User: A proline at the start of a helix sits in the middle of this site on a VRR-NUC domain protein. How does my minibinder meet it?

Target: MIKQRNKKGLLEYYLADQPKATSKQKSRLEKYEQKDLNFHCKHQFPEHYDSCFHIVNESGKSGSAQYGAELNARGRKPGVPDWFVMVPIGKYHGLIVELKREYKKDGRPTPAEIIFMQRQESLGYKCIIAYGFRAALIAINDYLTDNID

Starting binder: MPDHEKKMTPKQRAAAEAQIKKIAAEDPDYDAAKFNLDGAQAAYSDDDFDVWLVSYGGDDDENAVLLMISKDGTKVRRISWDEFYDLID

Here is the predicted structure of the unmutated complex.
């Protein structure tokens, strides 16, 4: 497992054996990583599981401007990450996890997601980018044990 | 100033407006009037330039563009997501 801080100061967690950007090998879809993250959080962190949750932030897959406008009117914002650990540890108010597919080449955080996470770090939350659920579980364990810095 | 709190200078705003018109002139999928320049956010900054995220057609970031603009507003270009990742990696 690699833990690395990017030039914007955000922590990234990923498996060492990343494919080259030109590789045709693909990682599984993000929705399967989300299901495994939830399952393993329940079993690995049972004392905190009820304070962890998935933030549903649907993009308008139907293409309906009317549906997108309704979501925005209800407070949907671009760049909101997928998983929140609402447990304060040390100086942090909580942990925000951007969950991606296991291979970096298969998806990086959007600029809106980067901006959102930087804003939350300035407000006293810890943010991490996790490529795959295994990376996310290690990051959550580091956070909950006060070892993320 | 933290990147997420920055605003375009008047010179940067003028450069962004000109570049948006050029983008829309070259790509029929874009209408210059639908870009949210007032809501533009700094995604990256160094001593020489800022990179601005400009949303298109509401809050959907699928069609947003990144504009790299010099501090004095004299240089502007659109950059790709890949170029942005090279800046922050």
């Amino acid at each position: 497992m690699i833990k690395q801080r990017n030039k914007k100061g955000l922590l990234e967690y990923y498996l060492a054996d990343q494919p080259k950007a030109t590789s045709k090998q693909k990682s599984r879809l993000e929705k399967y990583e989300q299901k495994d993250l939830n399952f393993h959080c329940k079993h690995q962190f049972p004392e905190h599981y009820d304070s962890c949750f998935h933030i549903v932030n649907e993009s308008g897959k139907s293409g309906s401007a009317q549906y997108g406008a309704e979501l925005n009117a209800r407070g949907r914002k671009p760049g909101v990450p997928d998983w929140f650990v609402m447990v304060p540890i040390g100086k942090y108010h909580g942990l925000i996890v951007e969950l991606k597919r296991e291979y970096k080449k298969d998806g990086r955080p959007t600029p809106a997601e980067i901006i959102f996470m930087q804003r939350q770090e300035s407000l006293g939350y810890k943010c991490i980018i996790a490529y795959g659920f295994r990376a996310a579980l290690i990051a959550i364990n580091d956070y909950l044990t006060d070892n993320i810095d | 100033m933290p990147d997420h709190e920055k605003k375009m200078t008047p010179k940067q705003r003028a450069a962004a407006e000109a570049q948006i018109k050029k983008i829309a002139a070259e790509d029929p999928d874009y209408d210059a009037a639908k870009f949210n320049l007032d809501g533009a956010q700094a995604a990256y900054s160094d001593d020489d330039f800022d990179v601005w995220l400009v949303s298109y057609g509401g809050d959907d970031d699928e069609n947003a563009v990144l504009l790299m603009i010099s501090k004095d507003g004299t240089k502007v270009r659109r950059i790709s997501w890949d170029e942005f990742y090279d800046l922050i990696d």

Reply: Every structure and outcome here is computed, and none rests on a binding measurement. That proline, target Pro111, is surrounded by binder Leu53 and Leu66, on strands, and Trp81 and Phe84, on the second helix.

User: What does the step Asp3Trp, Gln41Trp and Tyr85Phe do to the binder?

Reply: Asp3 forms a salt bridge with target Lys8, Gln41 rests on target Ile115, and Tyr85 lies against target Arg108 while hydrogen-bonding to the Pro109 backbone. The result is a large predicted loss, with no reliable placement of the binder. Removing the tyrosine hydroxyl may contribute, but the mutations cannot be separated.

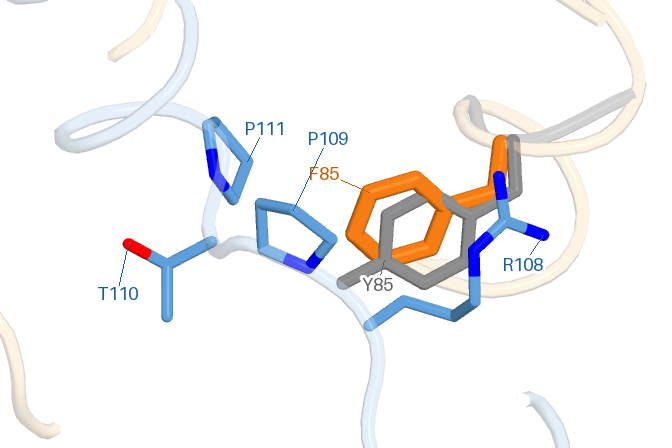
Tyr85Phe overlaid on the earlier pose near target Arg108 and Pro109, with the old side chain gray, the new orange and target residues blue. Throughout, dashed lines are the polar contacts of just the one model drawn; a bond that most other predictions lack is treated as absent in the text.

User: And Trp81Arg, at the ring touching target Pro111?

Reply: It scores above the start and becomes the best design so far. Arg81 reaches both Thr110 and Pro111 of the target, and binder Asp60 now meets target Pro78. Arginine's long stem probably preserves packing while its charged tip suits the surrounding water.

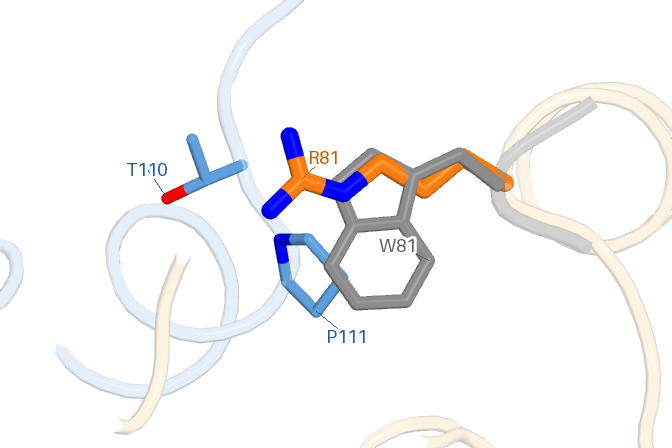
Trp81Arg beside target Thr110 and Pro111.

User: Ala43, on the binder's first strand, contacts target Ile115. What about Ala43Leu?

Reply: It is predicted to be very damaging. No dependable complex emerges, suggesting too little room for leucine.

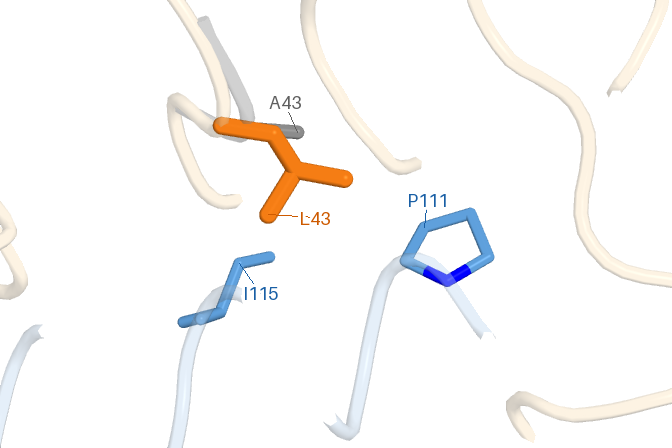
Ala43Leu overlaid on the earlier pose near target Pro111 and Ile115.

User: What happens with Phe84Pro?

Reply: The ring covers target Pro111 and Ile114, and replacing it brings a large predicted loss. The binding mode becomes uncertain, plausibly because proline both removes a broad nonpolar surface and disrupts the helix.

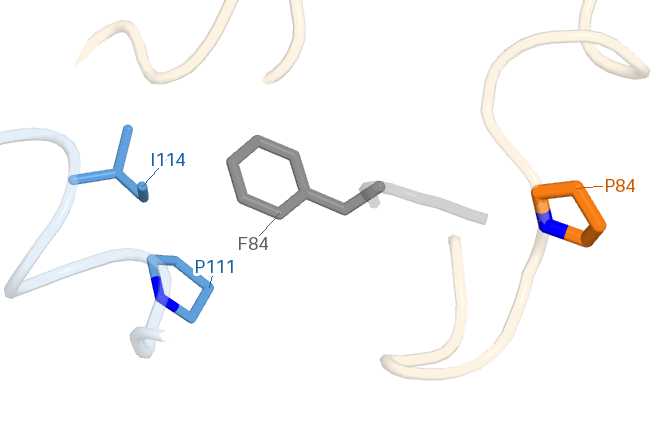
Phe84Pro overlaid on the earlier pose near target Pro111 and Ile114.

User: How about His4Phe, Asp86Glu and Asp89Ser?

Reply: His4, in a loop, leans on target Arg119, and helical Asp86 grazes target Lys7. Terminal Asp89 pairs with target Arg108, though near the like-charged Glu12. This variant scores far below the best design so far. Phe4 meets target Gln118, Arg119 and Ser122, but the salt bridges from binder positions 3 and 89 disappear, which may outweigh the added packing.

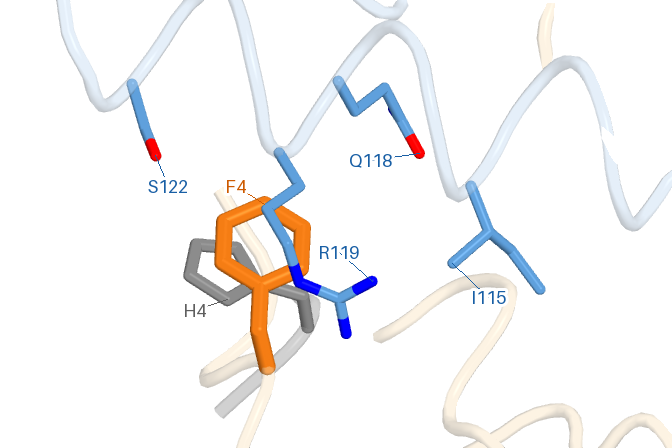
His4Phe beside target Gln118, Arg119 and Ser122.

User: And Ala42Val, Asp61Met and Ile88Lys together?

Reply: Strand residue Ala42 and loop residue Asp61 only brush target Ile115 and Thr110, respectively. Ile88, in the tail, contacts target Lys8 and Ile114 and shares a backbone hydrogen bond with Lys7. The combination is a poorer predicted binder. The pose moves, Met61 meets target Pro78 and Ala112, and Lys88 lies against target Lys7. A positive charge beside the target's lysines may be unfavorable, though this step does not isolate it.

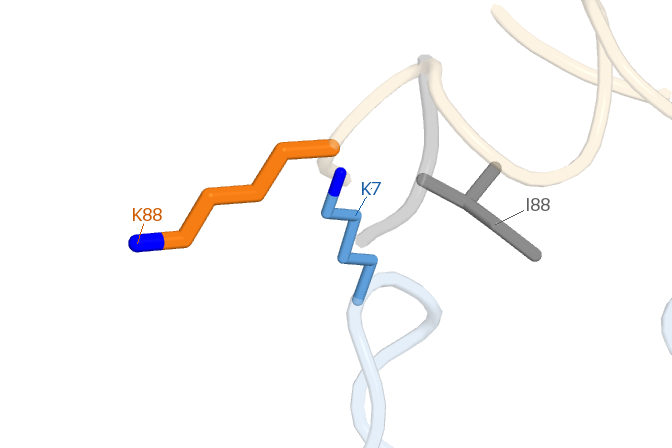
Ile88Lys beside target Lys7, with the old binder overlaid on the new pose.

User: What of Lys34Asp, Met68Ala and Tyr85Leu?

Reply: Lys34, in a loop, and Met68, on a strand, lack consistent target contacts, while Tyr85 engages target Arg108 and Pro109. The variant severely underperforms in silico and finds no convincing pose. Leucine cannot make tyrosine's side-chain hydrogen bond, and the other mutations might disturb the fold.

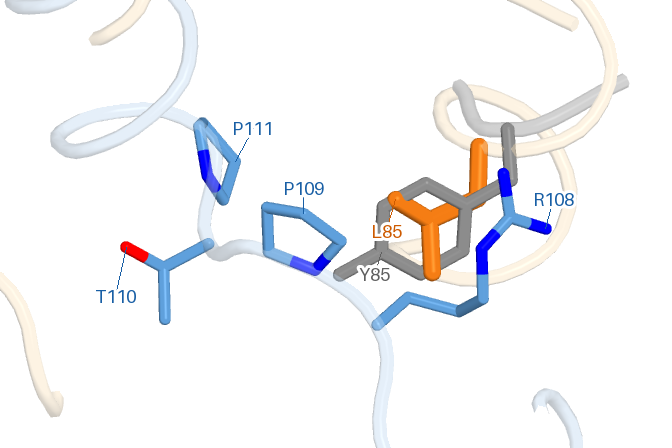
Tyr85Leu overlaid on the earlier pose near target Arg108 and Pro109.

User: How do Leu53His, Asp61Ser and Leu66Asp fare?

Reply: Leu53 spans target Pro111, Ala112 and Ile115, Asp61 skims target Thr110, and Leu66 adjoins target Pro111. The predicted loss is large, leaving no trustworthy pose. Burying polar and charged groups against this nonpolar patch is a likely cause.

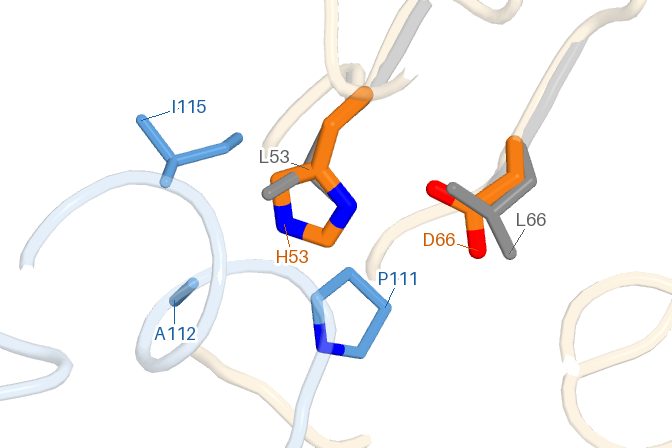
Leu53His and Leu66Asp overlaid on the earlier pose near target Pro111, Ala112 and Ile115.

User: And Leu53Thr alone, against those same target residues, Pro111, Ala112 and Ile115?

Reply: That is predicted to be severely damaging, and the binder cannot be placed with confidence. Threonine is probably too short and polar to cover the patch.

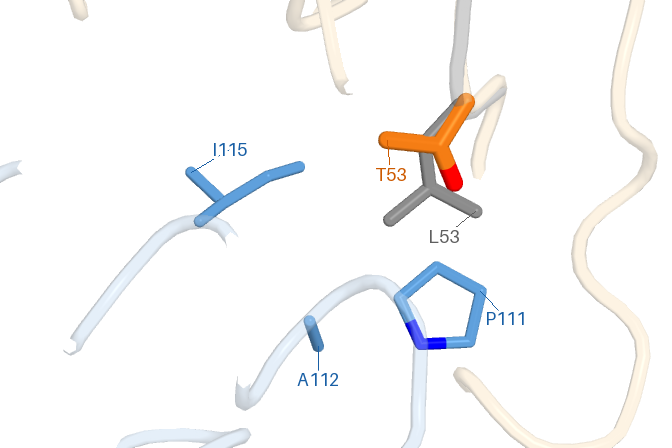
Leu53Thr overlaid on the earlier pose near target Pro111, Ala112 and Ile115.

User: What about Leu66Met, where leucine touches target Pro111?

Reply: It scores below the best design so far. Methionine touches the same proline, so the contacts do not explain the difference.

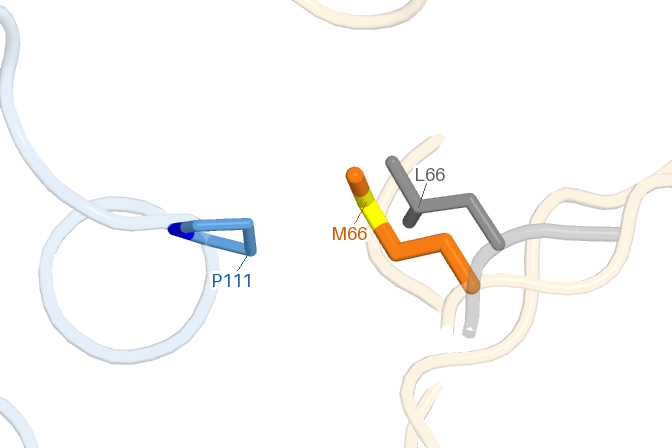
Leu66Met beside target Pro111.

User: What does Tyr85Lys do?

Reply: Tyr85 sits against target Arg108 and Pro109, hydrogen-bonding to the latter's backbone. Lysine makes a much poorer predicted binder, without a credible pose. Likely reasons are the missing ring and hydroxyl, and repulsion from target Arg108.

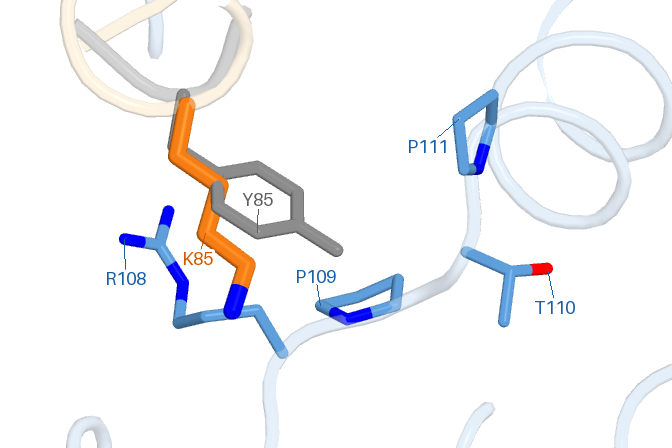
Tyr85Lys overlaid on the earlier pose near target Arg108 and Pro109.

User: And His4Phe, Ala42Asn and Ile88Ala?

Reply: His4 contacts target Arg119, Ala42 grazes target Ile115, and Ile88 engages target Lys7, Lys8 and Ile114. This step is a predicted gain, so all three mutations join Arg81 in the best design so far. The binder shifts, with Phe4 covering target Ile115, Gln118 and Arg119. Binder Pro2 reaches target Gln118, and binder Phe84 adds packing and a backbone hydrogen bond to target Lys8, which loses its contacts with binder Asp3 and Tyr44. The new ring may help, but His4Phe also appears in a losing combination, so the credit belongs to the set.

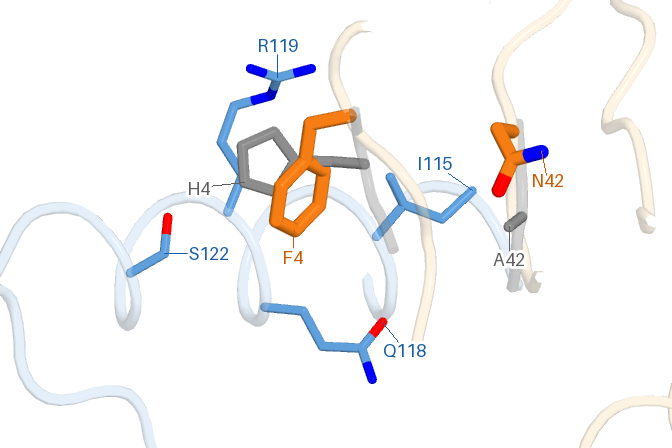
His4Phe and Ala42Asn near target Ile115, Gln118 and Arg119.

User: With that ring on target Ile115, Gln118 and Arg119, what does Phe4Pro do?

Reply: It underperforms in silico. Of those contacts only target Arg119 remains, presumably because proline lacks the reach.

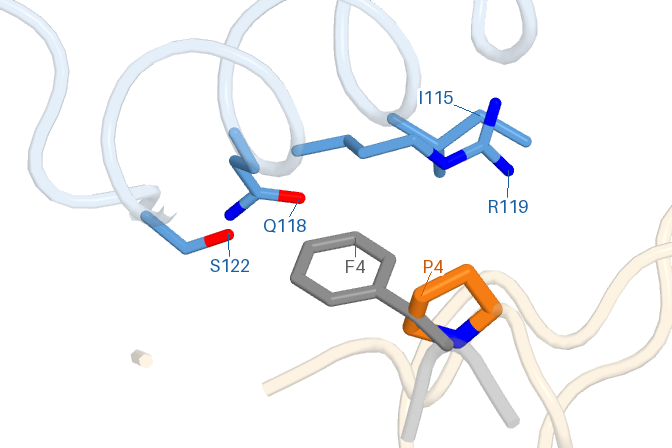
Phe4Pro near target Ile115, Gln118 and Arg119.

User: And Phe4Ile, replacing the same ring?

Reply: The predicted loss is large. Isoleucine also keeps only target Arg119, while target Ile114 passes from binder Phe84 to Tyr85. Hydrophobicity alone seems insufficient here, and a broad, flat ring may fit the target helix better.

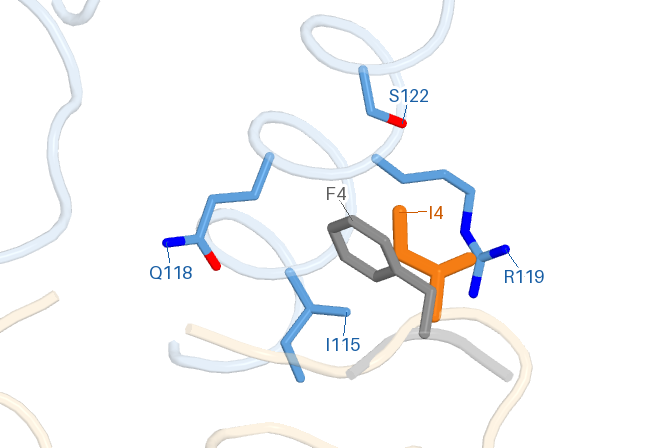
Phe4Ile near target Ile115, Gln118 and Arg119.

User: How does Asp61Val fare?

Reply: Asp61 now hydrogen-bonds to the backbone of target Gly79 and rests against Thr110. The variant scores below the best design so far. Valine contacts target Pro78 and Thr110, which apparently does not repay the lost hydrogen bond.

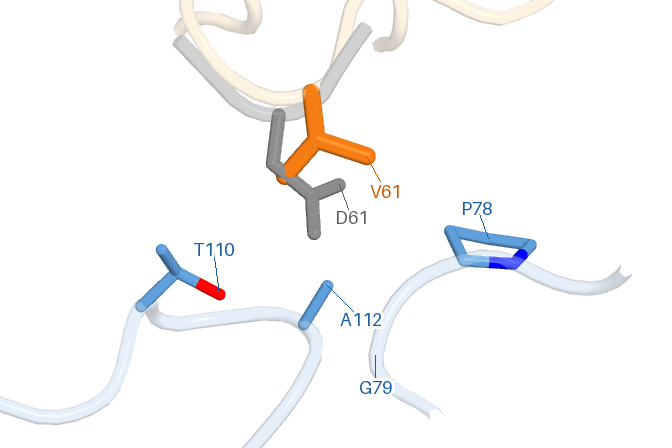
Asp61Val near target Pro78, Gly79 and Thr110.

User: What about Ala88Arg, where alanine just brushes target Lys7?

Reply: It is predicted to be tolerated, with essentially no change, and Ala88 stays. Binder Asp89 gains a salt bridge to target Lys8, but arginine itself hardly engages the target, which may explain the indifference.

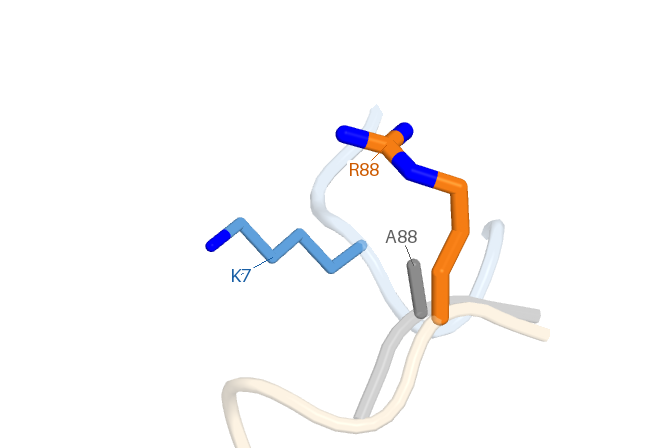
Ala88Arg beside target Lys7.

User: Which design is best overall?

Reply: The one carrying His4Phe, Ala42Asn, Trp81Arg and Ile88Ala. It is a far better predicted binder than the start, with a confidently modelled interface.

Final binder: MPDFEKKMTPKQRAAAEAQIKKIAAEDPDYDAAKFNLDGAQNAYSDDDFDVWLVSYGGDDDENAVLLMISKDGTKVRRISRDEFYDLAD

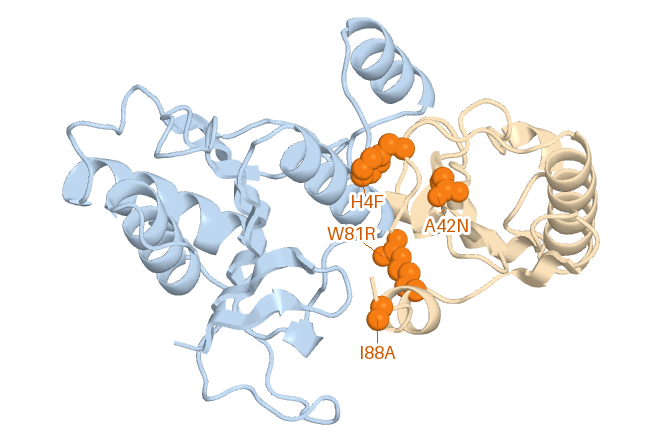
The final complex, with the target pale blue, the binder pale orange and side chains that differ from the start as orange spheres.

User: What does this target want from a binder?

Reply: The predictions favor closely fitted nonpolar side chains around target Pro111, Ala112, Ile114 and Ile115: the binder's small Ala43, leucines at 53 and 66, and aromatic Phe84. Around that core they favor Phe4 along the target helix, Arg81 by target Thr110, and hydrogen bonds from Tyr85 and Asp61 to the target backbone. The binder's acidic tail lies along target Lys7 and Lys8, with position 88 accepting alanine or arginine.

They argue against bulk at binder position 43, polar replacements for the core leucines, methionine at 66, proline at 84, lysine at 85, valine at 61, and trading the ring at 4 for proline or isoleucine.